# Tuning a nanobody against a DeoR-like sensor domain

The target is the C-terminal sensor domain of a DeoR-like transcriptional repressor from Eubacteriales.

Target sequence: MSRFHYDKAFFGASAVDASFGASATREIEAAVKRCVYANVEESYLLADHTKFGKKNLIKYNDVSEYQLIFTDEELETEQKNKVIRQGGRFCE

Starting nanobody, numbered sequentially: QVQLQESGGGLVQPGGSLRLSCAASGTTVSENNMGWYRQAPGKERELVASIDPRGRTRYAESVEGRFTISRDNVKNTLYLQMNSLKPEDTAMYYCRDLGDTSWGQGTQVTVSS

Computed backbone of the complex, before any changes:
Amino acid sequence: MSRFHYDKAFFGASAVDASFGASATREIEAAVKRCVYANVEESYLLADHTKFGKKNLIKYNDVSEYQLIFTDEELETEQKNKVIRQGGRFCE
Amino acid sequence: QVQLQESGGGLVQPGGSLRLSCAASGTTVSENNMGWYRQAPGKERELVASIDPRGRTRYAESVEGRFTISRDNVKNTLYLQMNSLKPEDTAMYYCRDLGDTSWGQGTQVTVSS
């Protein structure tokens, strides 16, 4: 397999906790996401409000590692602020 | 097993400067996202600054323009240069590999006259 670089990747998540970060229930899923993250220049998180405040077993990224986080209008201000204090950045 | 040893904290007057150091083992500071966090008494830890493997940096709004994160890849060491210090910067400061879940002991920074 040749070595290559991607410019941007957009990641979904099922669980995003402000302090723990993005996490998965399966090691394979977490490992793939860490690998893709390591090979792109810019990483973006896509997670609707239902994914925040949740924690699965296996962390694969900190919220501060994404260039921007995309969410919906329903994410509560306090949850958003917790993520911002941990270094996350939101896009509207 | 990531091991991180913070140092360089101390008592300093407002407007002063300090440089924090973090000697790392079990992780490579040039290959991982690294960051400095702080925790004031009675408050949650918050991210102060981070640097990724490509050298891109981020800062909390409260410290931008005053603090600079950097690293020395030969010494495997992370730094935080803190200038124009204010009393509200008083906190325990921690370095961290952002992919890891453990925390070190930290180094205390106290800004007071």

All structures and outcomes here are model predictions, untested by experiment.

## 1. R58->M/G99->W

The binder's R58, in CDR2, hydrogen-bonds to the target backbone at S64, Y66 and G87 and rests against R89. G99, in CDR3, grazes target K59. Which binds more tightly, this variant or the starting baseline?

Prediction: The baseline. The variant has no reliable placement. Methionine cannot make those hydrogen bonds and tryptophan adds bulk, so either could be responsible.

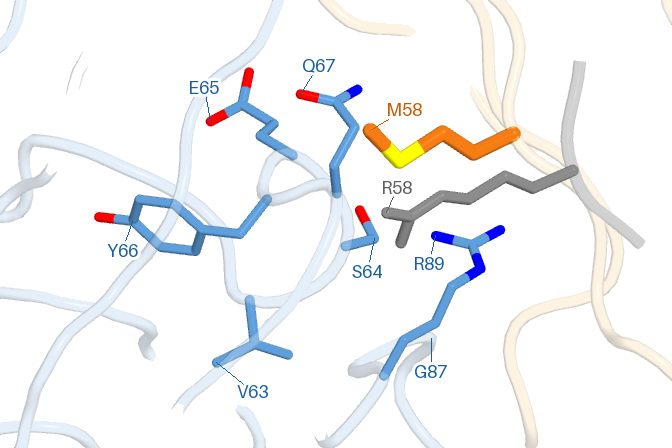
R58->M near target S64, Y66, G87 and R89, with the old side chain gray, the new one orange and target residues blue. Only one of the repeated predictions is pictured each time, with dashes for its possible hydrogen bonds; only those that persist from model to model count as bonds in the text.

## 2. R54->A

In CDR2, R54 hydrogen-bonds to the backbone of target V40 and lies against E41. What affinity change is expected with alanine?

Prediction: A decrease. The binding mode becomes uncertain, probably because a methyl group can replace neither contact.

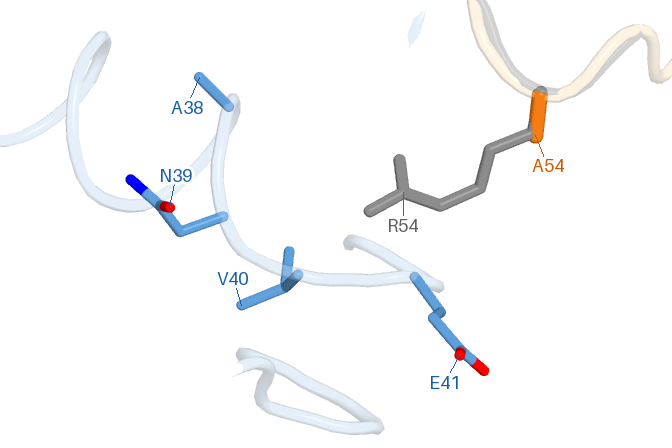
R54->A laid onto the baseline pose, near target V40 and E41.

## 3. R54->G/R56->K

R54's CDR2 neighbor R56 hydrogen-bonds to the backbone of target E41. In which direction does changing both push binding?

Prediction: Downward, with no dependable pose. Lysine keeps one positive charge, but both arginines' hydrogen-bonding tips are gone.

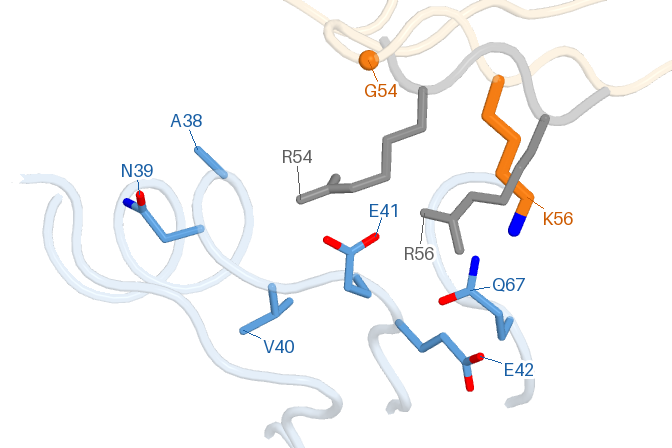
R54->G/R56->K near target V40, E41 and E42.

## 4. T101->D

T101, in CDR3, sits against target F20 and K59. Does binding drop with aspartate here?

Prediction: No, it rises. D101 forms a salt bridge with K59, the likely source of the gain. Binder E44 also picks up a hydrogen bond to target S19, while binder L98 loses its backbone bond to K59. D101 joins the baseline.

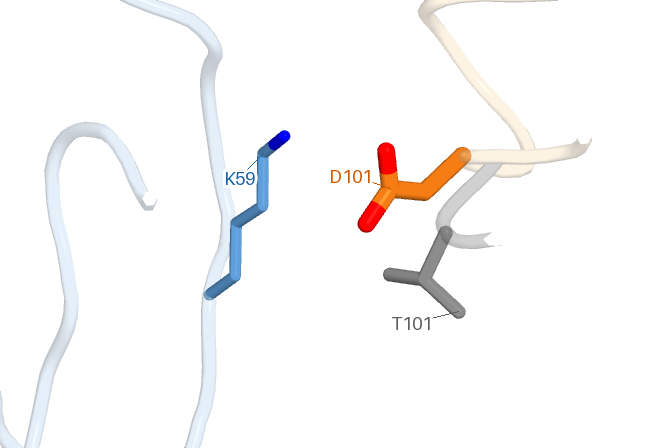
T101->D beside target K59, with the old binder laid onto the new pose.

## 5. D101->Y

D101 now pairs with K59, on a target strand. Is tyrosine worth pursuing instead?

Prediction: No, it binds far worse and finds no clear position. The salt bridge is impossible, and the ring may be too bulky.

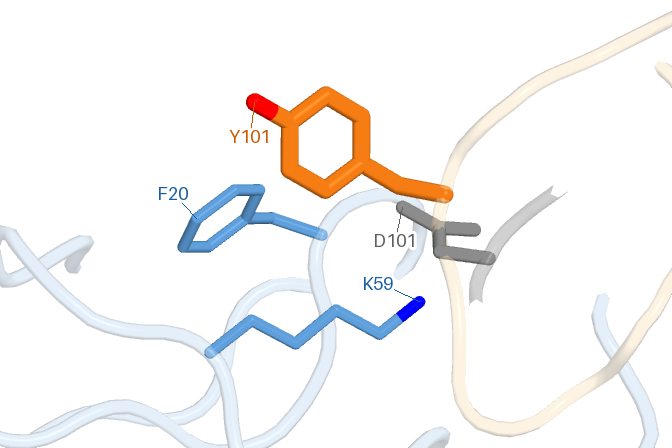
D101->Y near target F20 and K59.

## 6. R54->K/D101->T

In the baseline, R54 leans on target E41 and D101 bridges to K59. Which binds more tightly, variant or baseline?

Prediction: The baseline. K54 still meets E41, but T101 touches only F20. Trial 4's side effects reverse, and binder Y37 gains a hydrogen bond to target D62. Losing the salt bridge may be explanation enough.

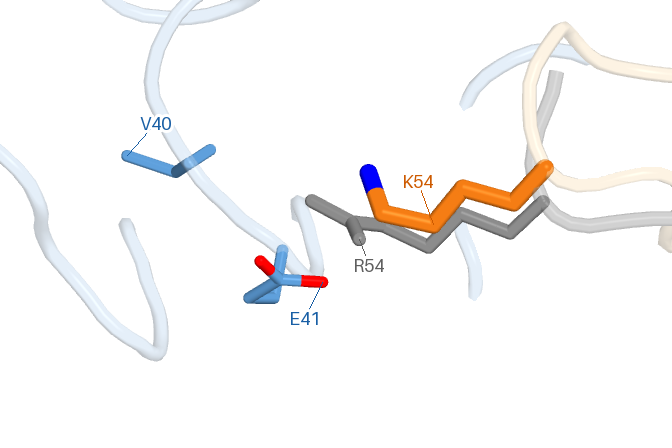
R54->K near target V40 and E41.

## 7. L98->R

L98, in CDR3, nestles against target D62 and E65. What should arginine do to affinity?

Prediction: Lower it sharply, leaving the complex ill-defined. Despite the two acids, this spot seems to need a compact shape more than an opposite charge.

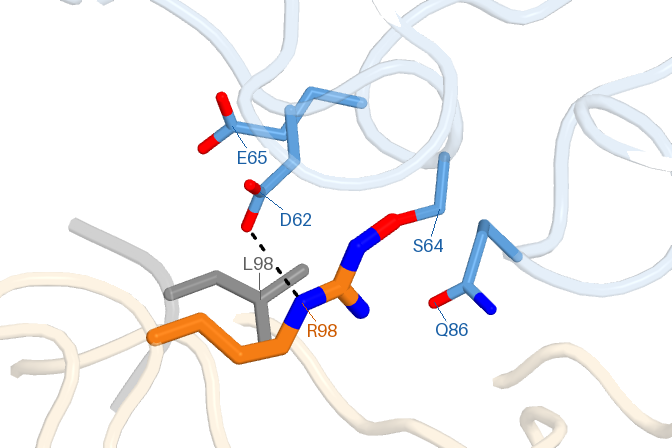
L98->R near target D62, S64 and E65.

## 8. E31->L/G99->S

E31, in CDR1, has no lasting target contact, and G99 only brushes target E65. Which way does binding move?

Prediction: It stays about level. L31 makes no steady contact either, and S99 just skims target R34. Both appear peripheral, and neither is kept.

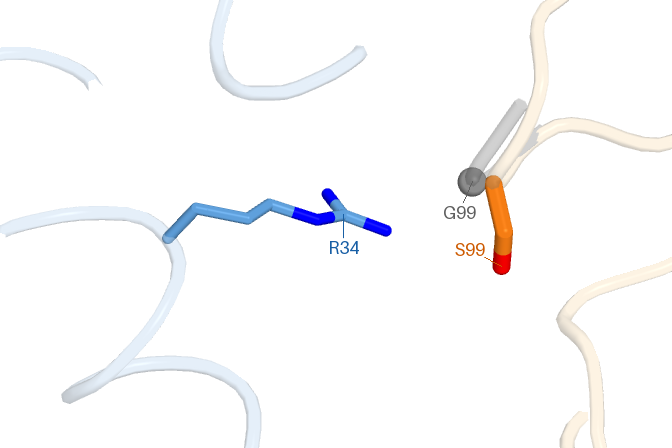
G99->S near target R34.

## 9. R54->E/L98->R

R54 touches target E41, while L98 touches D62 and E65. Does this pair weaken binding?

Prediction: Yes, greatly, and no convincing pose emerges. L98->R is already costly alone, and E54 may add repulsion from E41.

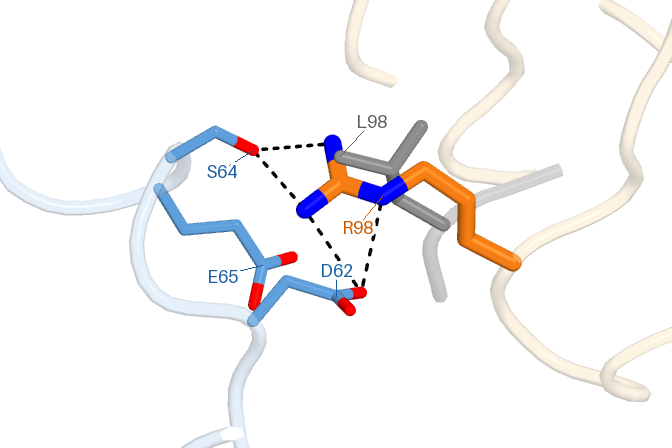
L98->R near target D62 and E65.

## 10. N33->I/R56->Y

N33, in CDR1, hydrogen-bonds to the target's helical Y37 and E65, and R56 to its E41 backbone. Is this variant worth pursuing?

Prediction: No, binding is much weaker and the pose unresolved. Isoleucine's side chain cannot hydrogen-bond and tyrosine may miss the backbone, but their effects cannot be separated.

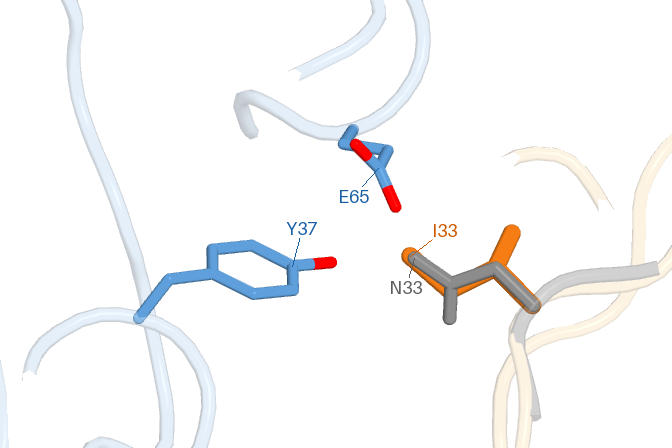
N33->I laid onto the baseline pose, near target Y37 and E65.

## 11. R54->N/R58->G

R54 rests on target E41, and R58 makes its three backbone hydrogen bonds. Does the variant or the baseline hold on more tightly?

Prediction: The baseline, by far. The variant does not dock reliably, perhaps because both replacements are too short to reach the target.

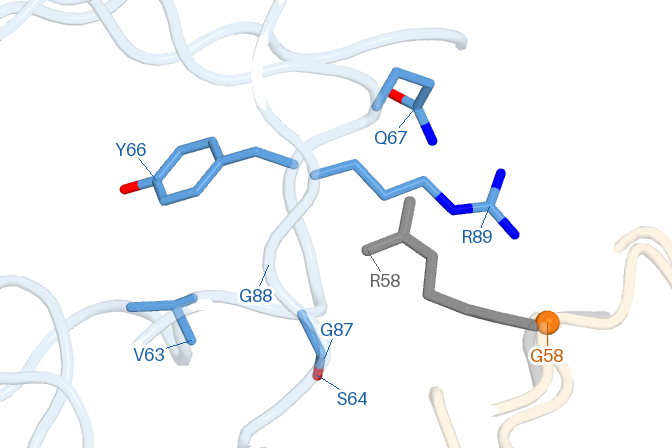
R58->G laid onto the baseline pose, near target S64, Y66, G87 and R89.

## 12. R58->Y/D101->Q

R58 bonds to the target backbone beside the like-charged R89, while D101 pairs with K59. What affinity change is expected?

Prediction: A large decrease, with no trustworthy pose. Neutral glutamine gives up the salt bridge, which leaves the tyrosine's own effect unclear.

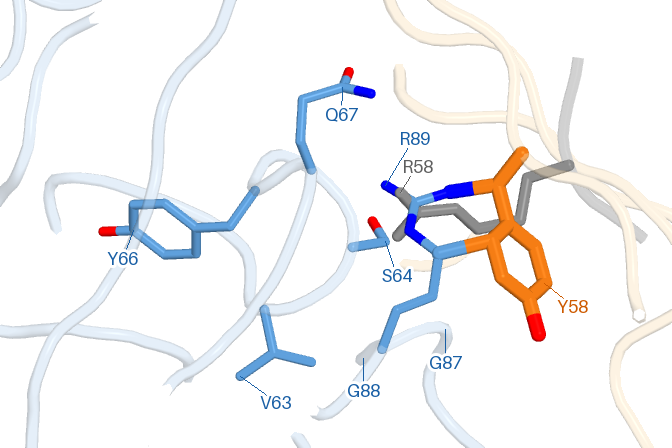
R58->Y near target S64, Y66, Q67 and R89.

## 13. R54->P/Y59->E

R54 contacts target E41, and Y59, also in CDR2, lightly touches R89. Where do these changes take binding?

Prediction: Steeply downward, and the placement is uncertain. Proline may distort CDR2, and any attraction between E59 and R89 fails to compensate.

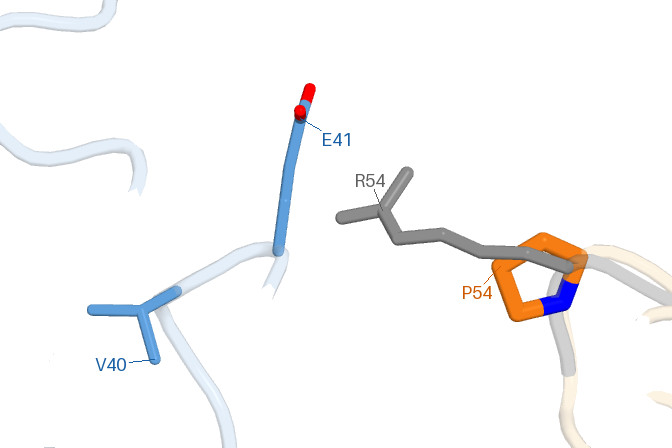
R54->P laid onto the baseline pose, near target V40 and E41.

## 14. R58->Y/R96->E

R58 lies against target R89. R96, in CDR3, forms a salt bridge with target D62, close to the positive K59. Does binding fall?

Prediction: Yes, a long way, without a settled pose. E96 would face an acid of like charge, a plausible cause whatever Y58 does.

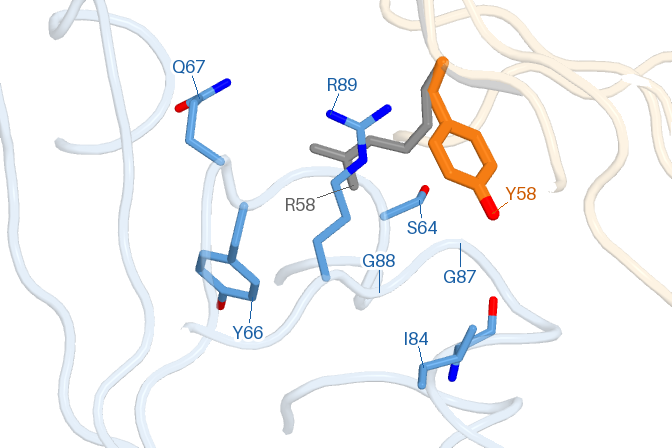
R58->Y laid onto the baseline pose, near target Q67, G87 and R89.

## 15. R58->N/R96->L

The same two arginines, partners of the target backbone and D62, become neutral. Is that worth pursuing?

Prediction: No, binding is far poorer and no clear complex forms. Leucine cannot pair with D62, and asparagine may fall short of the backbone.

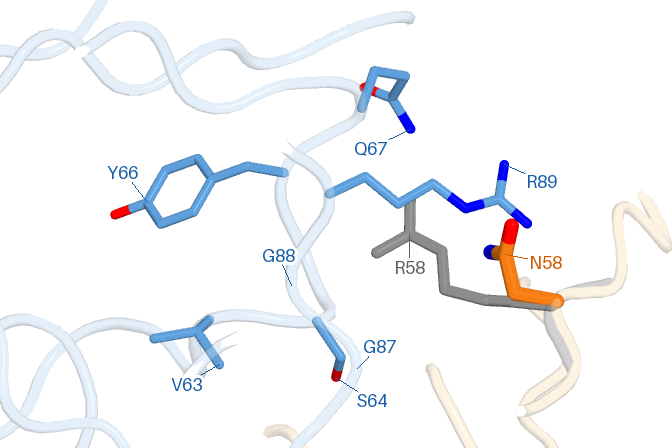
R58->N laid onto the baseline pose, near target S64, Y66, G87 and R89.

## 16. R96->S

Here only R96, the partner of target D62, changes. Which binds more tightly, variant or baseline?

Prediction: The baseline, by a wide margin, with the variant's pose in doubt. The salt bridge apparently outweighs any repulsion from K59, and its loss could also explain the previous two trials.

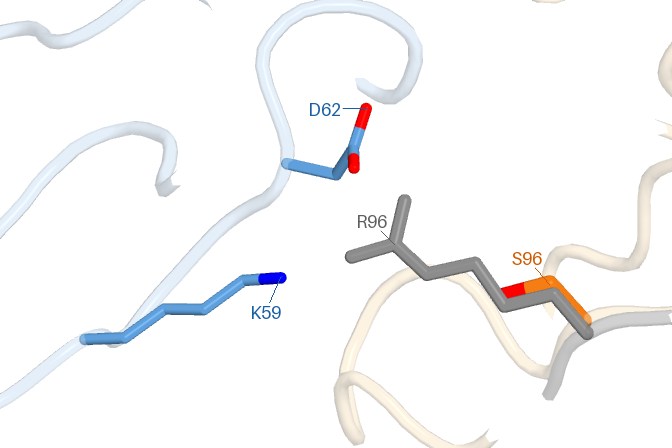
R96->S near target K59 and D62.

## 17. N32->H/L98->I

N32, in CDR1, has no consistent target contact, while L98 sits on target D62 and E65. What is the expected affinity change?

Prediction: A large increase. I98 touches the same two residues, H32 has no steady partner, and binder E44 loses its bond to S19. These contacts do not explain the gain, and neither change can take sole credit. Both enter the baseline.

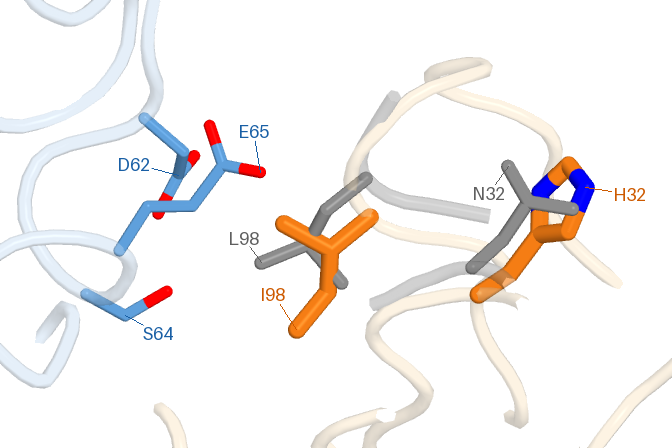
L98->I/N32->H, with target D62, S64 and E65.

## 18. R58->Y/G99->S

R58 still makes its backbone bonds beside target R89, and G99 grazes R34 and E65. In which direction does binding go?

Prediction: Upward. Y58 hydrogen-bonds to target Q67 and lies against R89 without the charge repulsion, while S99 only brushes E65. The tyrosine is the likelier contributor, though it is not tested alone. Its earlier appearances each coincide with removing a salt bridge, which may have masked a benefit. Both changes are kept.

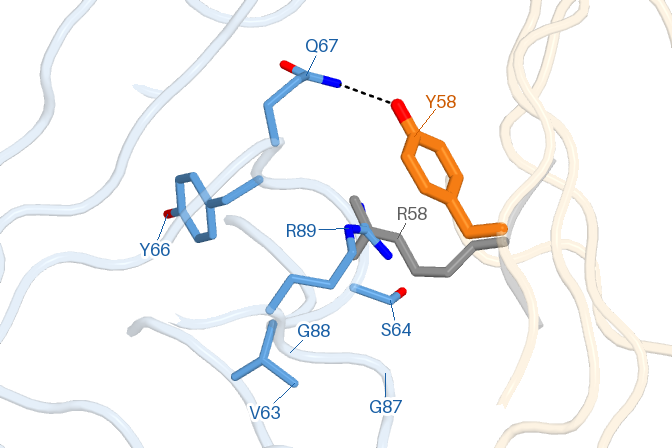
R58->Y near target Q67 and R89.

## 19. I98->L

I98 rests on target D62 and E65. Does restoring leucine reduce binding?

Prediction: Yes, drastically, and the pose becomes unreliable. This isolates isoleucine as important in the current baseline. Branching closer to the backbone may improve its fit or steady CDR3.

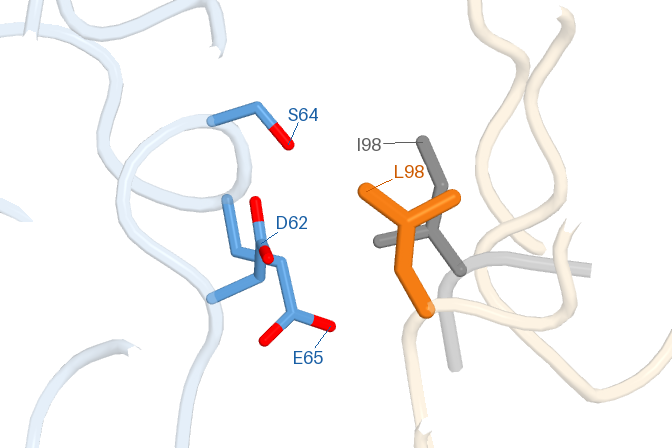
I98->L near target D62, S64 and E65.

## What this target wants

The best design comes from trial 18 and carries N32->H/R58->Y/L98->I/G99->S/T101->D. It has a confidently modelled interface and is predicted to bind far better than the start.

Final sequence: QVQLQESGGGLVQPGGSLRLSCAASGTTVSEHNMGWYRQAPGKERELVASIDPRGRTYYAESVEGRFTISRDNVKNTLYLQMNSLKPEDTAMYYCRDISDDSWGQGTQVTVSS

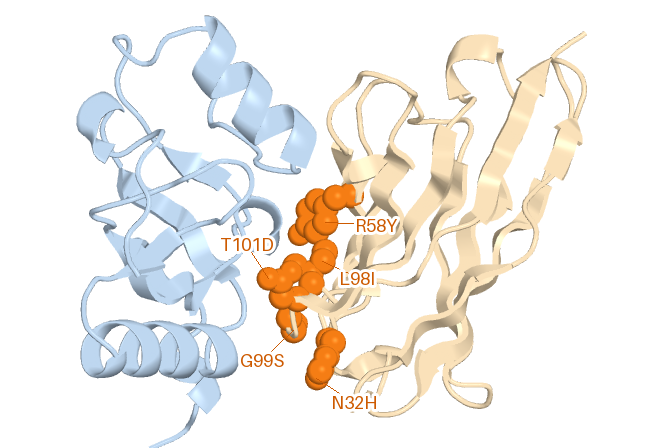
The final complex, with the target pale blue, the binder pale orange and changed side chains as orange spheres.

The predictions favor two salt bridges from CDR3, R96 to target D62 and D101 to target K59, with compact isoleucine at 98 against D62 and E65. In CDR2, they favor arginines at 54 and 56, which meet target E41 through a salt bridge and a backbone hydrogen bond, respectively. Tyrosine suits position 58, beside target Q67 and R89.

Binder N33 keeps its hydrogen bonds to target Y37 and E65, so a small polar side chain looks appropriate there. Framework residues R45, E46 and L47 contact the target's R85 to G87 stretch, though no trial changes them.

The predictions argue against breaking either CDR3 salt bridge, shrinking R54, or placing arginine or leucine at 98. Nearby charge alone is a poor guide: aspartate beside a lysine is expected to help at 101, while arginine beside two acids is expected to hurt at 98.